# A minibinder for a Bacillales acetyltransferase

Let's begin with a tyrosine. It sits on a loop of our target, a GNAT family acetyltransferase from Bacillales, between another tyrosine and a proline, offering a binder both an aromatic ring and a backbone to hydrogen-bond with. Every structure and binding effect we'll discuss is a computed prediction, with no experimental measurement behind it.

Here is the target: MKIFHEVPNPREYLELRNCTKDEDMVKTALEHSIFSAIIRDDHSELIGMGRIIGDGGRFFQIVDVAVKPSEQDEEIKHMIMDEIMDFLRQNAPLGAEVLLMADVPSIPFYQTYGFHYTYPQSISLSKTL

And here is our starting binder: SRRARELRERLAELERQIEVAAGKLERYIAAGNVDKAEFERLMDELIRLEQAKQKTEKELRAQ

Backbone model:
Amino acid sequence: MKIFHEVPNPREYLELRNCTKDEDMVKTALEHSIFSAIIRDDHSELIGMGRIIGDGGRFFQIVDVAVKPSEQDEEIKHMIMDEIMDFLRQNAPLGAEVLLMADVPSIPFYQTYGFHYTYPQSISLSKTL
Amino acid sequence: SRRARELRERLAELERQIEVAAGKLERYIAAGNVDKAEFERLMDELIRLEQAKQKTEKELRAQ
């Protein structure tokens, strides 16, 4: 396994995320990443990713943390989060907000990286266009 | 197989329990409650159930 600091191409992104989004939408989204880490296996196949979007100063959001199911998937997920947290430590100003949307089963995993609920001061709301 | 049937029955029961736990959390929030510790207890129950579902689904796929 090998880690790279780059965005995946749109086709392999769609395959990893198992989604039907338009490739142009994905290309635009990936181009706006502040940081992106990917993991490839020994056959150069994409098996994990994670990226950061935001304004570079006040707000950073971790998005697209995704790992191909395998016996090594928890290890791969940790590798990705370690790279993301290292980037934030080196590049985010003190006092910046770092946010993520977690699958419910994964909440304890993210809590090991210091993430906490914002409730009761706030709660996330969403709308799909 | 008998094992696959047992796993599907467990999934169905877990899904019912998840619906109940999620409903409690929704009502707690909608009521304007702000006790962080109680919120966390409700979330922990939902996490436990969702993790059990995920594990059961993985085992069923291996059948």

The binder has 63 residues, so any higher number belongs to the target, including our tyrosine, Tyr119. The binder's first helix, connecting loop and early second helix meet the stretch carrying Tyr117, Tyr119 and Pro120. The second helix then runs along a nonpolar helical patch: Val104, Pro105, Ile107 and Pro108. All substitutions are in the binder.

## Trial 1: Val34Thr, Phe39His, Met43Ile, Gln54Leu

This variant is a poorer predicted binder than the start. Originally, Val34 touches Pro120, Phe39 both tyrosines, Met43 Tyr117, and Gln54 Pro105. The new model is too uncertain to give contacts. Histidine's smaller, more polar ring may suit the tyrosines less well, but we can't separate the four changes.

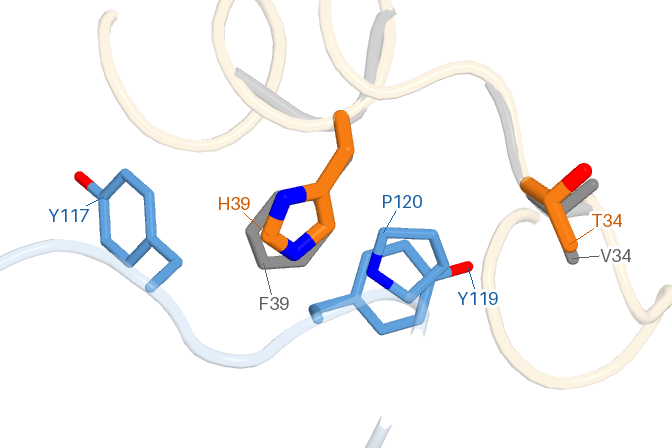
Phe39His and Val34Thr near Tyr117, Tyr119 and Pro120, with old side chains gray, new ones orange and target residues blue. Dashes in these pictures mark polar contacts in a single prediction; the text counts only contacts that most of the models share.

## Trial 2: Asn33Thr, Ile47Val, Glu50Asp, Gln51Ile

Together, these are expected to hurt badly. At the start, Asn33 makes a backbone hydrogen bond with Tyr119, Ile47 covers Ile107 and Pro108, and Glu50 lies against Val104 and Pro105. Gln51 hydrogen-bonds to Pro105's backbone, which an isoleucine side chain cannot do. No reliable pose emerges.

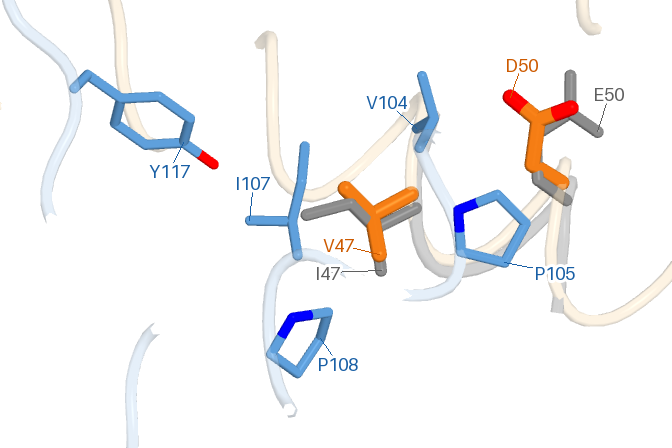
Ile47Val and Glu50Asp beside Val104, Pro105, Ile107 and Pro108.

## Trial 3: Ile29Glu, Phe39Tyr, Ile47Lys

We get a far poorer predicted binder. Ile29 had rested against Tyr119 and Ile123, and Ile47 against the helical patch. Putting charges at both greasy contacts is plausibly costly, though without a trustworthy placement we can't clear Tyr39's added hydroxyl either.

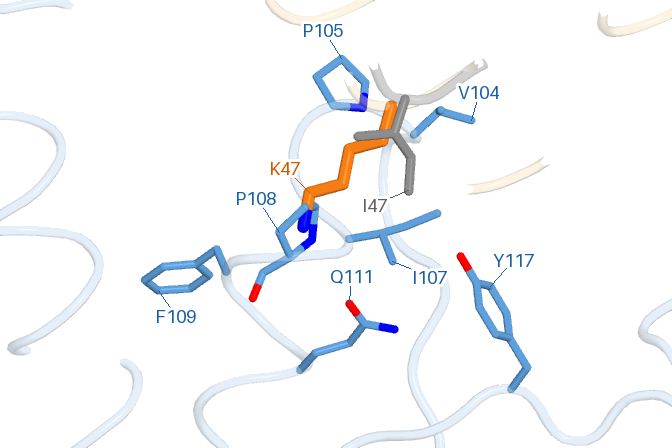
Ile47Lys near Ile107 and Pro108, superimposed on the earlier design's pose.

## Trial 4: Phe39Gln, Glu40Ile

This pair is expected to hurt considerably. Both original residues lean on Tyr117, and Phe39 also reaches Tyr119. The variant's position is uncertain, but glutamine offers no ring to set against the tyrosines, and a greasier residue next door apparently doesn't compensate.

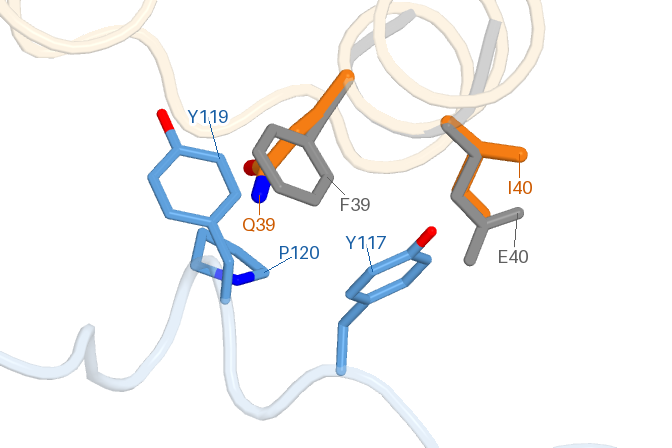
Phe39Gln and Glu40Ile by Tyr117 and Tyr119, laid over the earlier design's pose.

## Trial 5: Tyr28Met, Ile47Phe, Gln51Asn

The result is a much poorer predicted binder, with no dependable pose. Tyr28 only grazed Tyr119, so suspicion falls on the others. Phenylalanine may be too bulky against Ile107 and Pro108, while asparagine, one carbon shorter than glutamine, may miss Pro105's backbone.

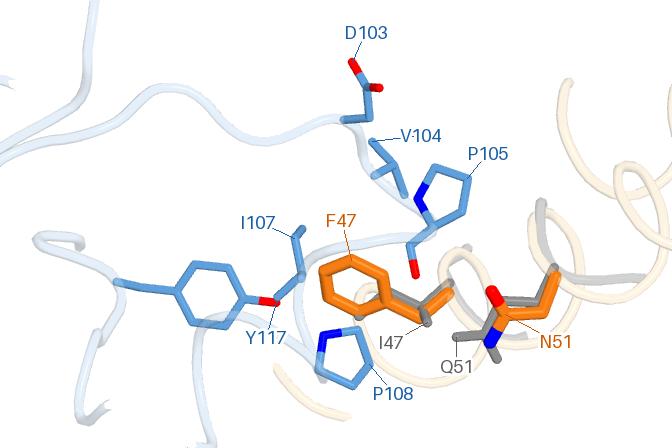
Ile47Phe and Gln51Asn near Pro105, Ile107 and Pro108, placed on the earlier design's pose.

## Trial 6: Asn33Thr, Glu40Asp, Gln51Asn, Gln54Arg

Expect these to hurt substantially. Residues 40 and 51 keep their chemistry but lose length, perhaps falling short of Tyr117 and Pro105. Two more contacting residues change alongside them, and the model can't settle on an arrangement, so lost reach remains a guess.

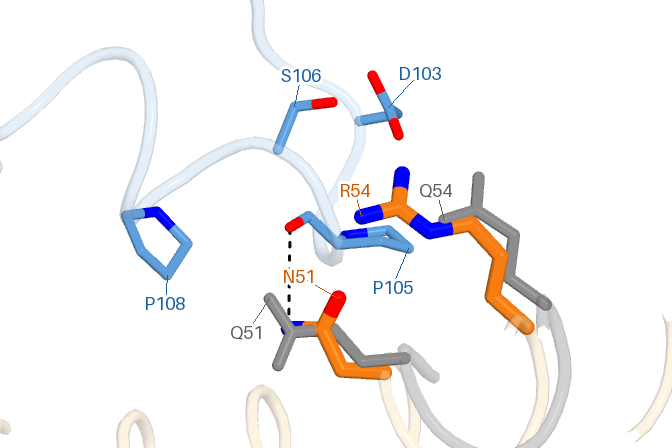
Gln51Asn and Gln54Arg near Asp103, Pro105 and Pro108.

## Trial 7: Ile29Leu, Asn33Thr, Glu40Asp, Ile47Glu

Here we have a far poorer predicted binder. The new contacts are unresolved, but look at position 47: a carboxylate replaces hydrocarbon beside Ile107 and Pro108. Shielding that charge from water could be expensive, whatever the other three substitutions contribute.

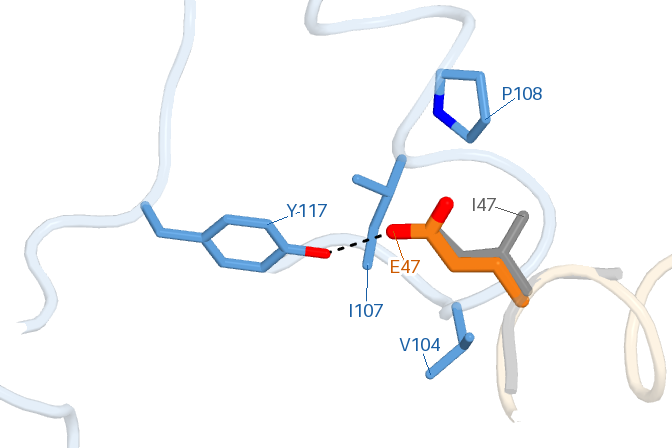
Ile47Glu facing Val104, Ile107 and Pro108.

## Trial 8: Glu26Met, Val34Thr, Asp44Asn, Gln54Lys

Predicted binding is essentially unchanged, so the start remains the best design so far. Threonine, shaped much like valine, keeps the Pro120 contact. Lys54 only brushes Pro105, where glutamine packed against it. Positions 26 and 44 make no lasting target contact, before or after.

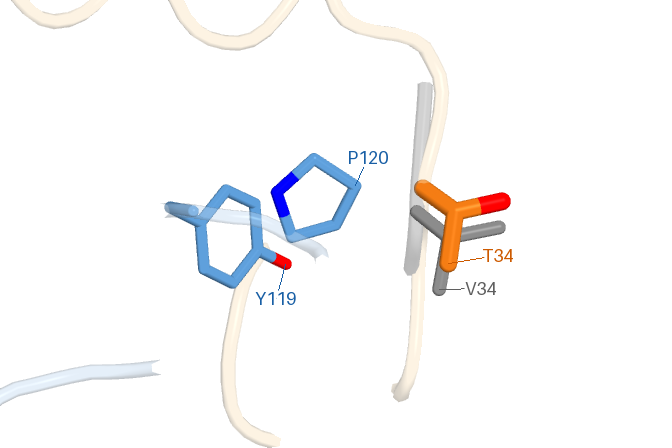
Val34Thr beside Tyr119 and Pro120.

## Trial 9: Val34Thr, Glu50Ser

These are expected to help, and we carry both forward. Thr34 still meets Pro120, and Ser50 keeps glutamate's contacts with Val104 and Pro105, although Glu40 slips off Tyr117. Removing a charge beside nonpolar residues may explain the gain. Thr34 also appeared in the neutral trial 8, which points toward serine without isolating it.

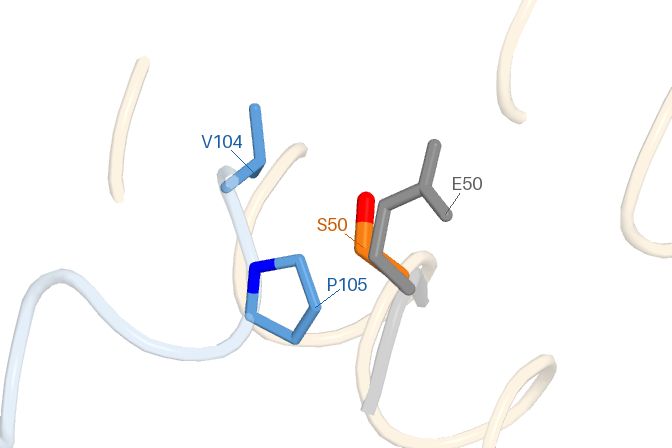
Glu50Ser against Val104 and Pro105.

## Trial 10: Lys24Ala, Glu26Met, Tyr28Ser

Added to that design, these give a better predicted binder, and all three stay. Position 28 gives up its faint touch on Tyr119, while 24 and 26 still have no steady target partner. The contacts don't account for the improvement.

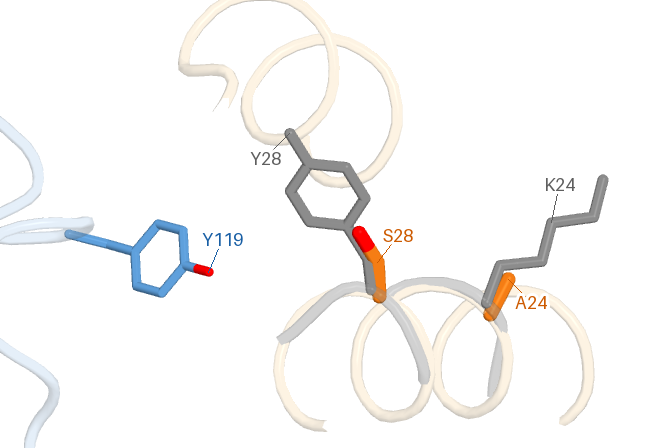
Tyr28Ser and Lys24Ala, with the target's Tyr119.

## Trial 11: Ser1Gly, Glu9Ala, Leu25Val, Leu49Pro

This set is expected to help, giving a new best design so far. None of these positions steadily touches the target, before or after, so the interface offers no explanation. Proline usually disrupts helices, and I wouldn't draw a general rule from Pro49.

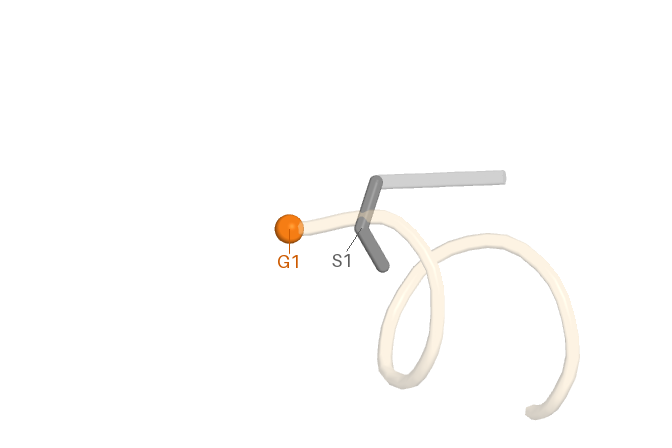
Ser1Gly, with no target residue close enough to show.

## Trial 12: Ile29Thr, Glu40Thr, Met43Asn, Arg61Ser

Against the trial 11 design, this is a much poorer predicted binder. In that design, Ile29 packs against Tyr119, Glu40 and Met43 both touch Tyr117, and Arg61 has no steady target contact. Smaller polar replacements may leave the rings poorly covered, though no credible pose confirms it.

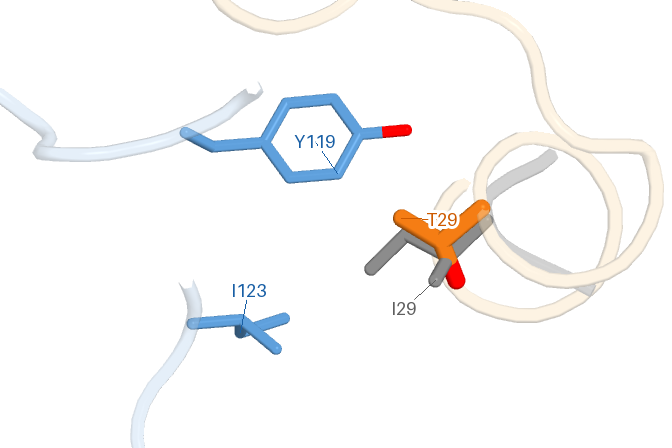
Ile29Thr near Tyr119 and Ile123.

## Trial 13: Ile29His, Asn33Arg, Met43Glu, Ile47Lys

These are expected to hurt severely. In the best design so far, Ile47 touches Val104 as well as Ile107 and Pro108. Charges there and at Met43's place on Tyr117 seem ill suited to such surfaces, but both contacts with Tyr119 at 29 and 33 are altered too, and the binder's placement is unclear.

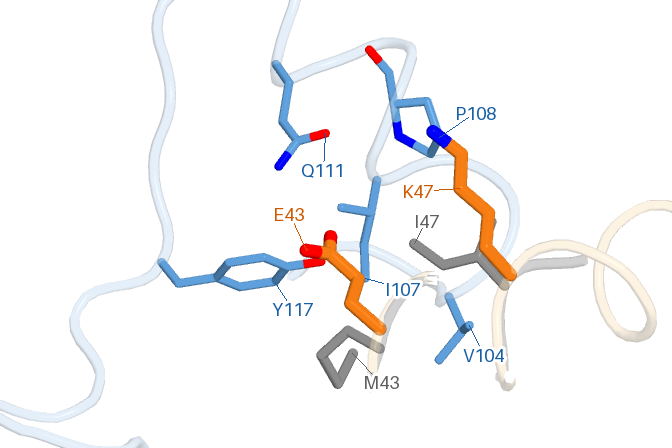
Ile47Lys and Met43Glu near Ile107, Pro108 and Tyr117, overlaid on the earlier design's pose.

## Trial 14: Phe39Asn, Gln51Leu, Gln54Tyr

This combination makes a far poorer predicted binder, with no convincing pose. It removes the ring that meets both tyrosines and the amide that bonds to Pro105's backbone. Either loss could matter, as could the bulkier Tyr54.

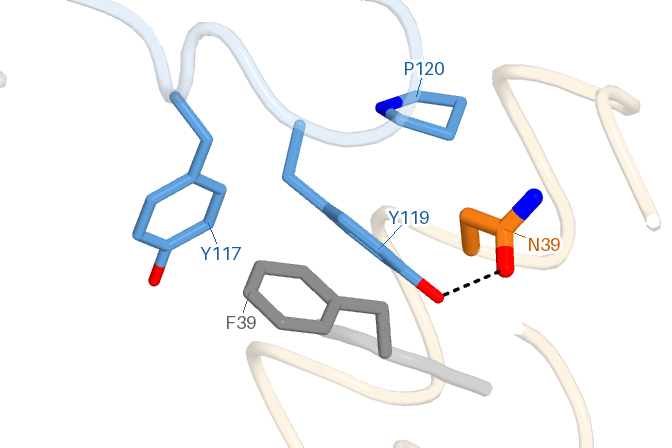
Phe39Asn beside Tyr117, Tyr119 and Pro120.

## Trial 15: Phe39Leu, Ile47Val

These two are expected to hurt a great deal. Both stay hydrophobic, yet the complex can't be modelled with confidence. Leucine lacks the flat face Phe39 offers the tyrosines, and valine has less to spread across the helical patch. I infer that shape matters at one or both positions.

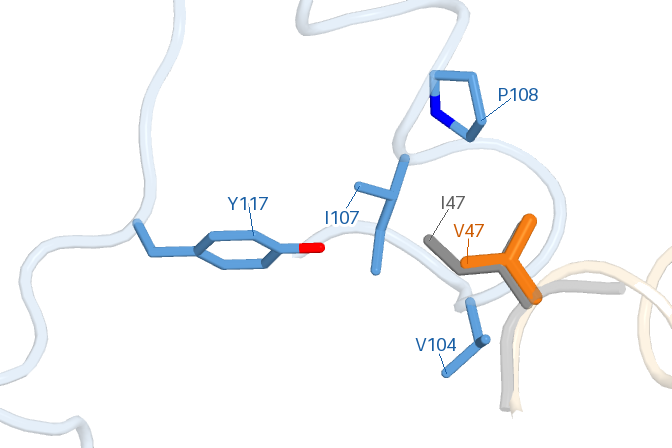
Ile47Val near Val104, Ile107 and Pro108.

## Trial 16: Ile29Phe, Asn33Tyr, Ser50Thr

The variant is a much poorer predicted binder. Yet Phe29 keeps Tyr119 and adds Ile123, Tyr33 retains the backbone hydrogen bond, and Thr50 still meets Val104 and Pro105. These contacts don't explain the drop.

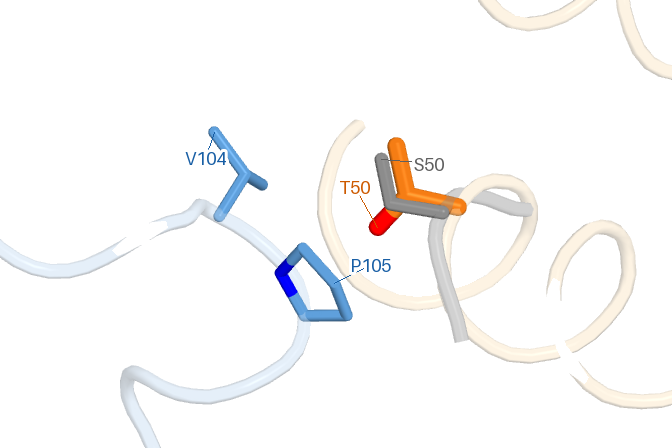
Ser50Thr beside Val104 and Pro105.

## What this target wants

The best design overall comes from trial 11 and combines the substitutions of trials 9, 10 and 11: GRRARELRARLAELERQIEVAAGAVMRSIAAGNTDKAEFERLMDELIRPSQAKQKTEKELRAQ

It is a far better predicted binder than the start, with a confidently modelled interface that includes a salt bridge from its Lys58 to the target's Asp73.

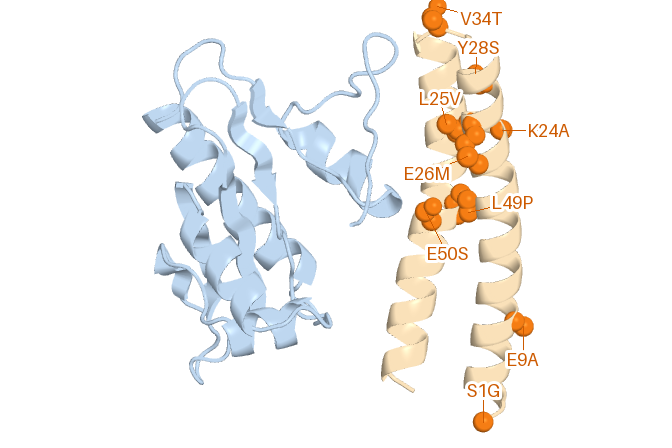
The final complex, target pale blue and binder pale orange, with side chains that differ from the start as orange spheres.

Substitutions always came in groups, so take these preferences as inferences. Around the target's tyrosines, the predictions favor Phe39 touching both rings, Ile29 on Tyr119, and the long Met43 and Glu40 on Tyr117. Asn33 supplies a backbone hydrogen bond, and valine or threonine at 34 covers Pro120.

Along the helical patch, they favor hydrophobic Leu46 and Ile47, a small, uncharged serine at 50, and Gln51 with the reach to bond to Pro105's backbone. Position 54 looks more forgiving.

They disfavor charge at 29, 43 or 47, and shortening 40 or 51. Above all, every variant that replaced Phe39 or Ile47 was a poorer predicted binder, even when the replacement was chemically similar.